# Mutational analysis of a minibinder against the ribonuclease P protein

The target is the protein component of bacterial ribonuclease P.

Target sequence: MVHGDIKKNKTIGRLKKRADFLRLNRTQTKWITPSFVLQVDKSASENKQNFGVTVTKKTAPKAVSRNRIKRRLRHLASQYLPEFGKDSCDYVFIGREAALELGFQQMAKDLKWALKRLECLADQS

Starting binder sequence: EEYYDEKYDLIDKELAKLGISPDDYDLDEGFIKLYIKKLTDEQIEKAIKVVKKVFPDIEVDLINE

Modelled complex:
């Protein structure tokens, strides 16, 4: 049993305040992929990572579609941001239509590329 | 992730009892956008109570659309 290595597992928190989403919306650090726009704030404190997901009614008029996009992007973020993303960054994913069906492997490649282009990719050593 | 799926289902059920379609709100992390153009003041008041019962710290955005 190796449960004593829990300290090495990274987790990512959630942005839960409207002010956090407004802060991220004003960032100039963003990248557009087919499935999401990634917004980043590199000055998050305390070596922590947090993320949020939003989808507009304009992007997907039906609630079932918006909820599906949000669920898929939440899964993407919680699986890959702890591995790919730098510490002390907060992220917002603005969902786009392709997130309804695009494969997770492709979305993960897009996320890694976005992090690289925004200079938020963690060292991969 | 596990908390949000169950709470989303509860919100959908409770708001439907108030006559509020899922198309008329977006439940985001930490806040909900409630589209109020077609809602009565009573529906709005009751919707806020329902949402805050499920998510006590949630912020509510009332959007006149």

All structures and mutational effects described here come from computation rather than experiment.

## The binder's surface

The first candidate combines D23N, in a loop, with E59F, in the third strand, and is predicted to bind more weakly. Both mutations remove a negative charge, but neither this candidate nor the starting binder is placed reliably on the target, so contacts offer no explanation. The starting binder remains the parent sequence.

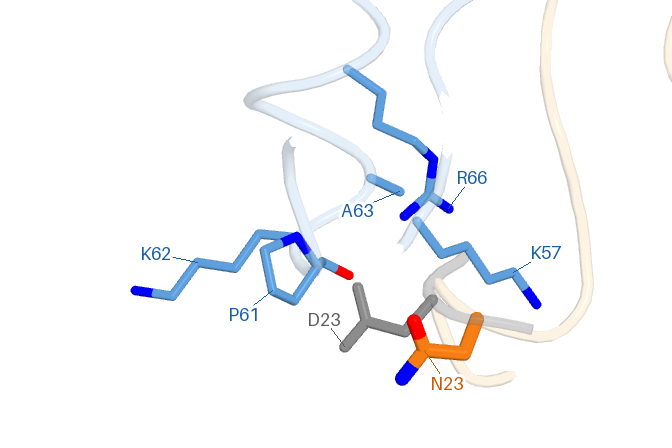
D23N near target Lys57, Lys62 and Arg66, with the old side chain gray, the new one orange and target residues blue. Here and below, any dashes link polar atoms that lie close in one sampled model; the discussion ignores those that don't recur across predictions.

D5E in the first helix and D61E in the third strand leave predicted binding essentially unchanged. Each lengthens an acidic side chain while preserving its charge. The binding mode stays uncertain, and neither is kept.

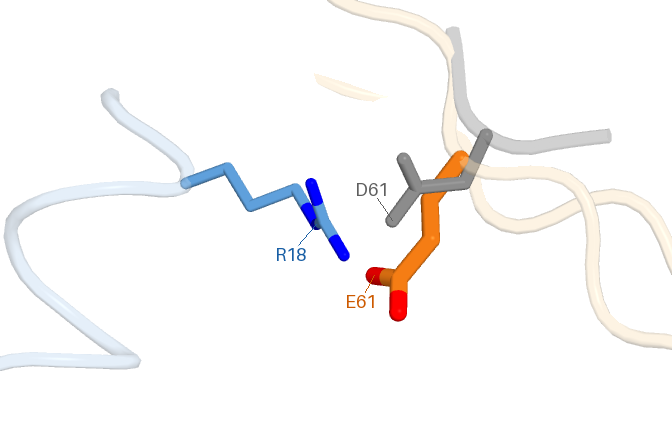
D61E beside target Arg18.

The pairing of Y8F and D28G is computed to be unfavorable. It strips a hydroxyl from the first helix and an entire side chain from the first strand. With no dependable model of the complex, the cause is unclear.

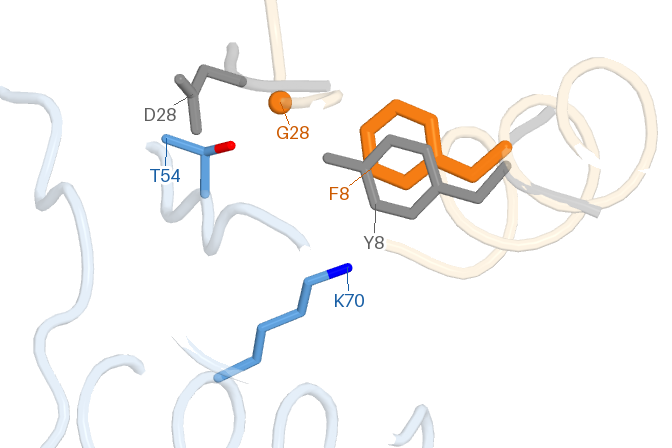
D28G and Y8F with target Thr54 and Lys70, the parent overlaid on the candidate's pose.

Introducing P22E in a loop and D61Y in the third strand is predicted to impair binding. The binder's position is again unresolved, and the parent sequence stands.

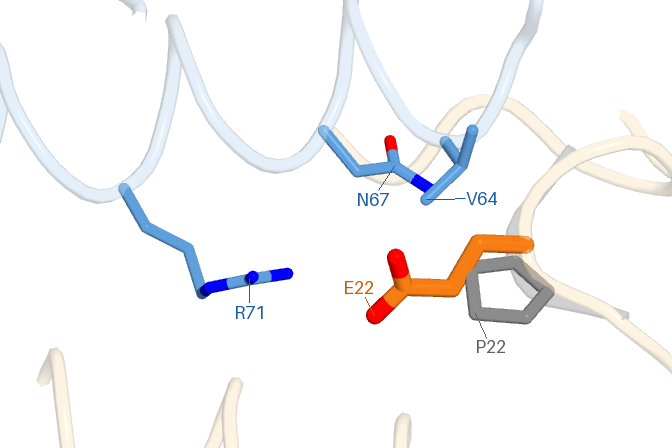
P22E near target Val64, Asn67 and Arg71, the parent overlaid on the candidate's pose.

## The amino terminus and the loops

With E2D, Y8Q and P22L, the binder is predicted to bind far more tightly. A well-defined complex now emerges. Binder Asp2, in the amino-terminal loop, forms a salt bridge with target Arg14 and rests against Arg74. Binder Gln8 only grazes target Asn67 and Arg71, as Leu22 does target Ala63 and Val64. Asp2 makes the clearest contacts, but the gain belongs to the three mutations jointly. This candidate becomes the parent sequence.

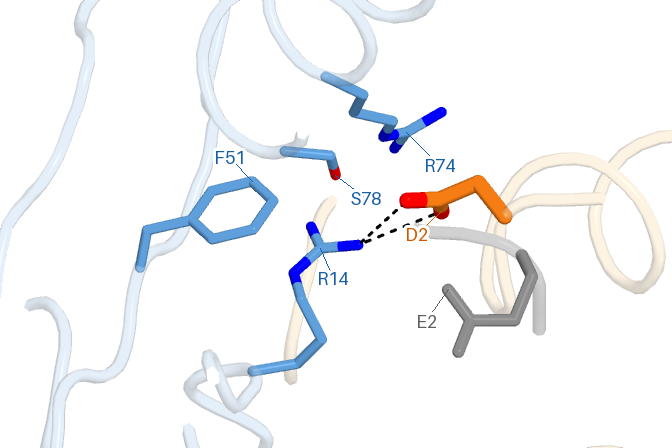
E2D near target Arg14 and Arg74, the parent overlaid on the candidate's pose.

D2E, G30A and D57E, all in loops, are together computed to be unfavorable. Binder Glu2 loses the contacts of Asp2, suggesting that reach matters here as well as charge. Ala30 lies against target Lys16, Lys17 and Phe21, whereas glycine made only glancing contacts, and position 57 stays uninvolved. Binder Gln8 gains a hydrogen bond to target Arg74, but Glu29 loses its bond to the backbone of target Val53.

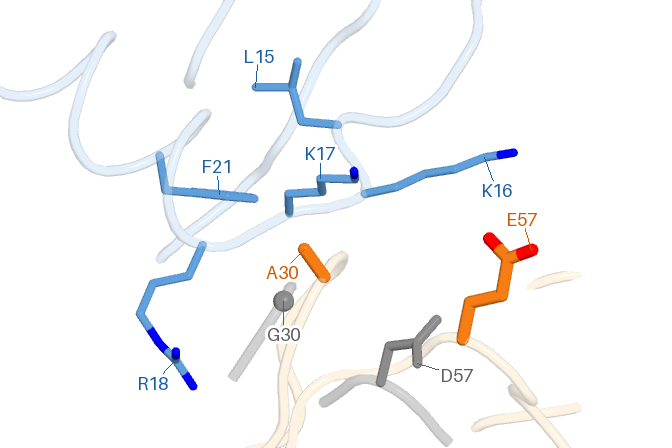
G30A and D57E with target Lys16, Lys17, Arg18 and Phe21.

A candidate carrying Y4I, E29Y and D57Q is predicted to bind much more weakly. In the parent, Tyr4 of the first helix lies against target Arg14 and Arg74. Binder Glu29, in a loop, pairs with both arginines, contacts target Phe21, Gly52 and Val53, and hydrogen-bonds to the Val53 backbone. Ile4 and Gln57 make no lasting contact, and Tyr29 merely leans on target Arg14 and Lys16. The binder shifts and loses salt bridges from Asp2 and Asp5, plausibly because the arginines have lost their neighboring partners.

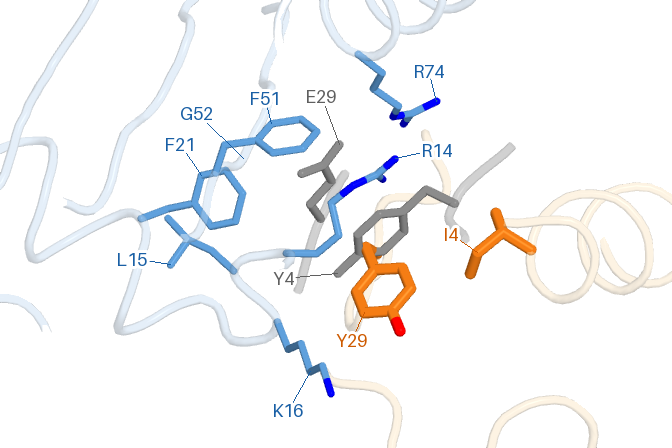
E29Y and Y4I with target Arg14, Lys16, Phe21 and Arg74.

## The strands and their neighbors

F31Y in the second strand and V50I in the second helix are predicted to improve binding. Binder Tyr31 rests on target Arg18 just as phenylalanine did, and Ile50, like valine, has no persistent target contact. Elsewhere, binder Asp26 and Asp28 settle against target Lys57 and Thr54, respectively, while Asp26 loses a salt bridge to target Lys70 and Asp23 a hydrogen bond to the target's Ala63 backbone. These exchanges do not clearly explain the gain. Both mutations enter the parent sequence.

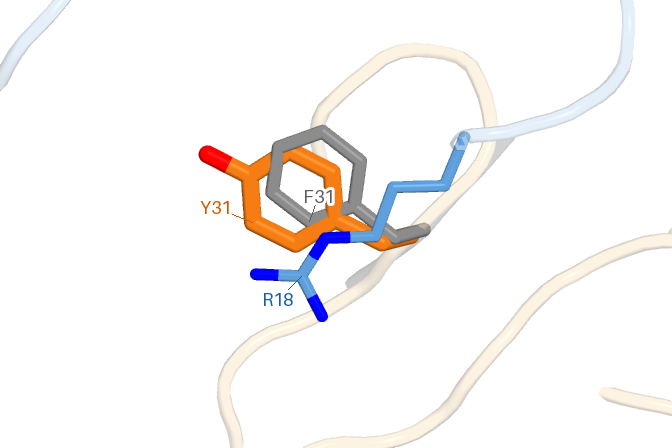
F31Y beside target Arg18.

Combining Y3L, D26Q and E59Q is computed to be strongly unfavorable. Leu3 gives up the contact that binder Tyr3 made with target Lys16. In the first strand, Gln26 trades a salt bridge with target Arg66 and contact with Lys57 for a hydrogen bond to the target's Val55 backbone. Binder Gln59 still touches target Arg18 but cannot form a salt bridge. Amides appear to be poor substitutes for acids on this basic surface, although Y3L may also contribute.

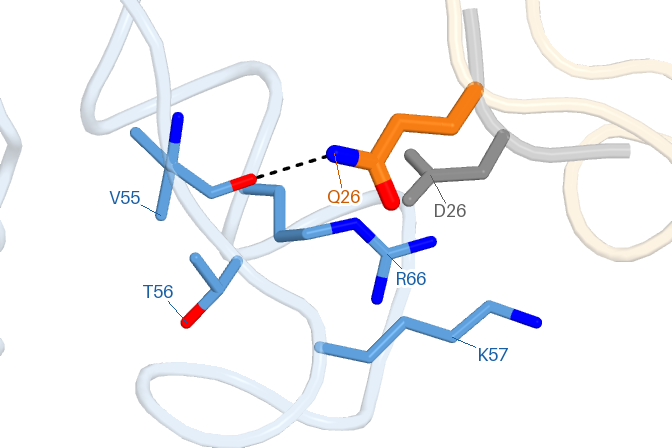
D26Q with target Val55, Thr56, Lys57 and Arg66.

L27H, Y35D and D61Y, one in each strand, are predicted to impair binding severely. Binder His27 preserves the hydrogen bond from its backbone to target Lys70, an interaction that needs no particular side chain. Asp35 loses the hydrogen bond and packing that binder Tyr35 had with target Lys57, despite its complementary charge. Tyr61 only brushes target Arg18, and the salt bridges from binder positions 59 and 61 to that arginine both disappear.

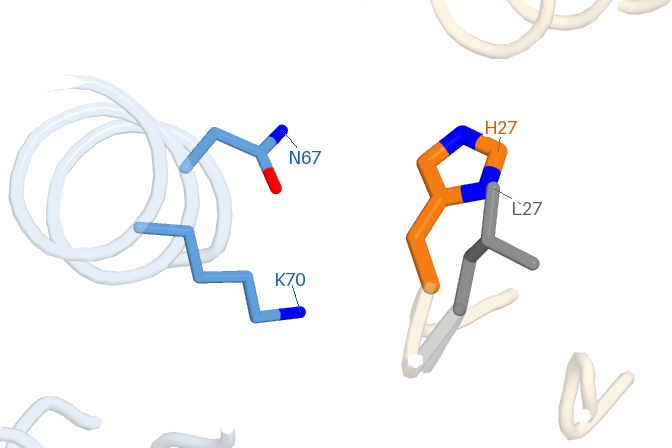
L27H near target Asn67 and Lys70.

The candidate with D2S and E59K is predicted to bind far more weakly, and its placement on the target becomes uncertain. In the parent, Asp2 pairs with target Arg14 and Arg74, and Glu59 with target Arg18. Removing one charge and reversing the other probably undermines attraction at both sites.

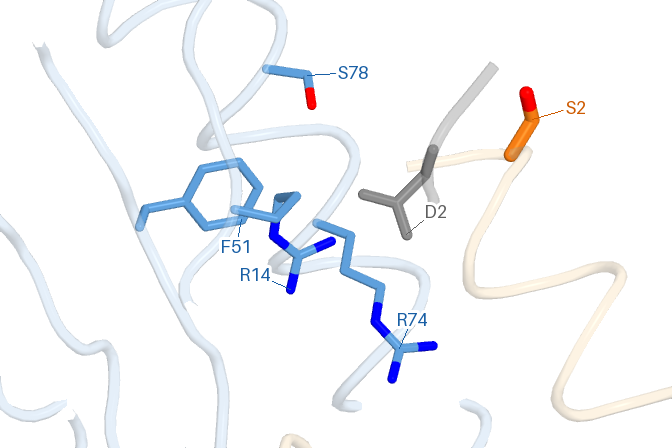
D2S near target Arg14 and Arg74, the candidate overlaid on the parent's pose.

## Contacts with the target's arginines and lysines

Y4W with E29D is computed to be highly unfavorable. Binder Trp4 still lies against target Arg14 and Arg74 but lacks tyrosine's hydrogen bond to the target's Leu15 backbone. The shorter Asp29 retains both salt bridges and the bond to the target's Val53 backbone, while its packing moves from Val53 to Gly52. Salt bridges from binder Asp2 to target Arg74 and from binder Glu59 to target Arg18 are lost. Preserving aromatic character and charge thus seems insufficient without the same geometry.

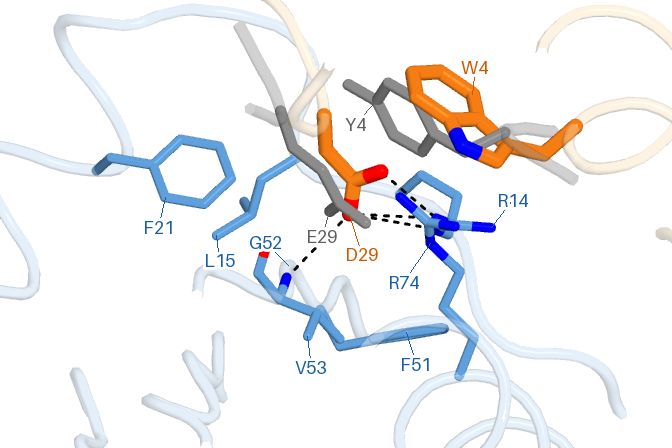
E29D and Y4W with target Arg14, Leu15, Val53 and Arg74.

Together, D9E, D23N and Y25K are predicted to impair binding greatly. In the first helix, Glu9 fails to reproduce the salt bridge between binder Asp9 and target Arg71. Binder position 23 remains without a stable contact, and Lys25, like tyrosine, only skims target Arg66. The binder moves, and Asp2 loses its pairing with target Arg14. Added length at position 9 and a less negative overall charge may both be responsible.

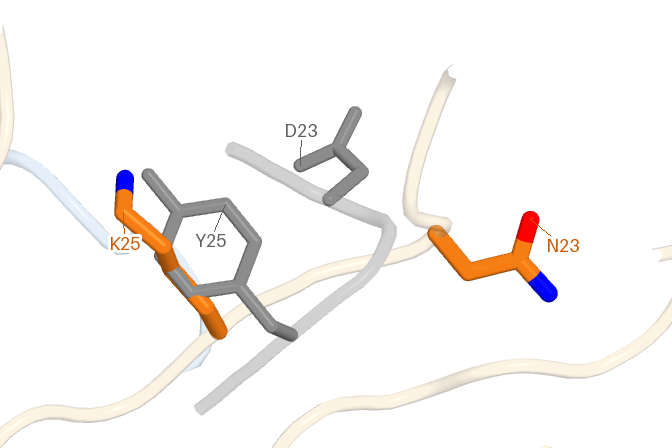
Y25K and D23N, with no target residue near enough to be drawn.

When Y4L, Y25L and Y31R are introduced, the binder is predicted to bind much more weakly. No reliable arrangement of the complex remains. Leucine lacks the ring and hydroxyl with which binder Tyr4 engages target Arg14, Arg74 and Leu15, and Arg31 puts a positive charge at a position that faced target Arg18. Binder Tyr25 had little contact to lose.

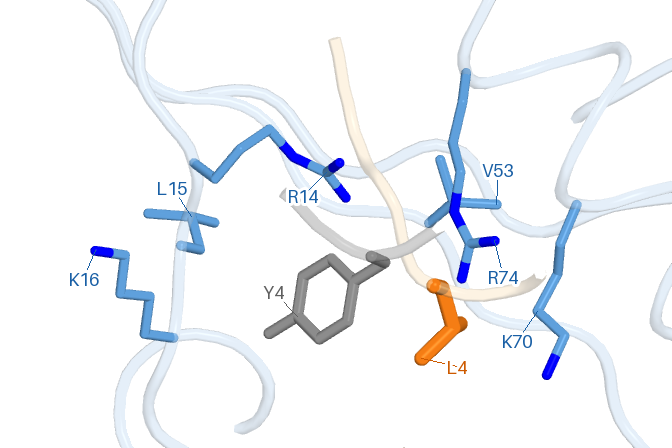
Y4L near target Arg14, Leu15 and Arg74, the candidate overlaid on the parent's pose.

D41K in the second helix and D57Y in a loop are computed to be favorable. Binder position 41 has no consistent target contact before or after. In the current parent, Asp57 touches target Lys17, whereas Tyr57 spans both Lys16 and Lys17, plausibly because its ring suits their long aliphatic stems. Binder Gln8 also gains a hydrogen bond to target Asn67. The pair is carried into the parent sequence.

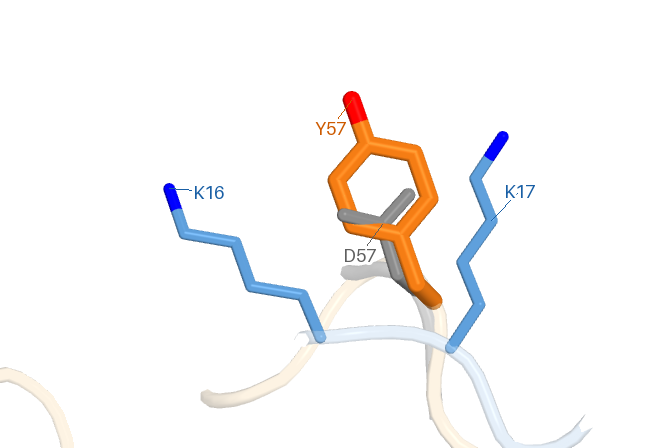
D57Y beside target Lys16 and Lys17.

Y4L and D61L are predicted to impair binding markedly. Binder Leu4 keeps contact with target Arg74 but loses Arg14 and the hydrogen bond to Leu15, and the adjacent binder Tyr3 loses target Arg14 and Lys16. Leu61 touches target Arg18 without the aspartate's salt bridge. Hydrophobic contact apparently cannot replace these polar interactions.

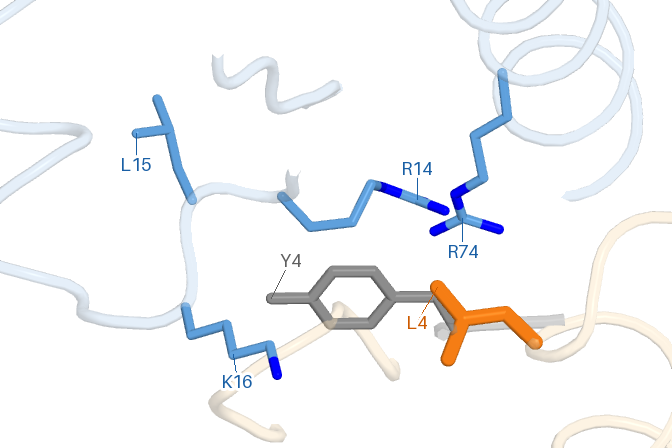
Y4L with target Arg14, Leu15, Lys16 and Arg74.

A candidate bearing Y3L, E29Y and Y31R is predicted to bind far more weakly. Binder Leu3 leaves target Arg14 and Lys16. Tyr29 hydrogen-bonds to target Arg14 and still contacts Phe21 and Gly52, but forfeits both salt bridges and the bond to the Val53 backbone. Binder Arg31 sits close to target Arg18, where the like charges presumably repel.

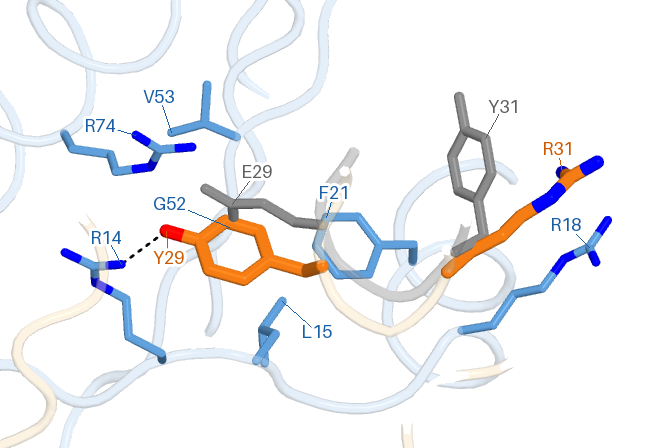
E29Y and Y31R with target Arg14, Arg18, Phe21 and Arg74.

## The interface as a whole

The best design carries E2D, Y8Q, P22L, F31Y, D41K, V50I and D57Y. It has a confidently modelled interface and is predicted to bind far more tightly than the starting binder.

Final binder sequence: EDYYDEKQDLIDKELAKLGISLDDYDLDEGYIKLYIKKLTKEQIEKAIKIVKKVFPYIEVDLINE

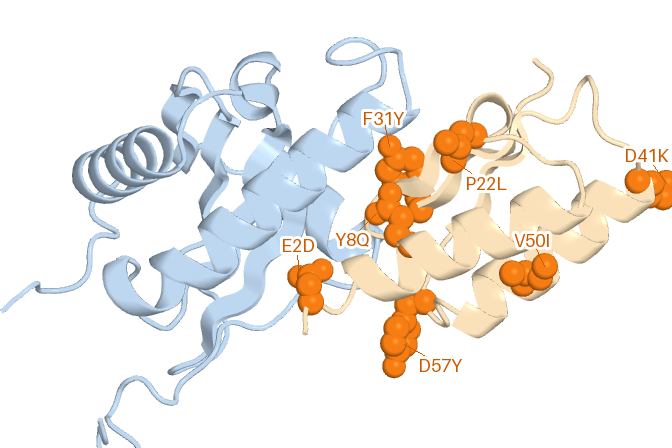
The final complex, with the target pale blue, the binder pale orange and side chains that differ from the start shown as orange spheres.

Because mutations were made in groups, preferences at single positions are inferences. The predictions favor acids of suitable length facing the target's basic residues. Binder Asp2 and Glu29 pair with target Arg14 and Arg74, with Glu29 also bonding to the Val53 backbone. Binder Asp5 and Asp9 engage target Arg71, Asp26 and Asp28 meet target Arg66 and Lys70, respectively, and Glu59 and Asp61 share target Arg18.

Tyrosines at binder positions 3, 4, 31 and 57 complement these charges by lying along the target's arginines and lysines, and Tyr4 adds a hydrogen bond to the target's Leu15 backbone. Binder Gln8 supplies neutral hydrogen bonds to target Asn67 and Arg74.

The predictions argue against neutralizing the interface acids, placing positive charges opposite target Arg18, and replacing binder Tyr3 or Tyr4. They also favor keeping the exact side-chain lengths of binder Asp2, Asp9 and Glu29, since even exchanges between aspartate and glutamate at these positions accompany weaker computed binding.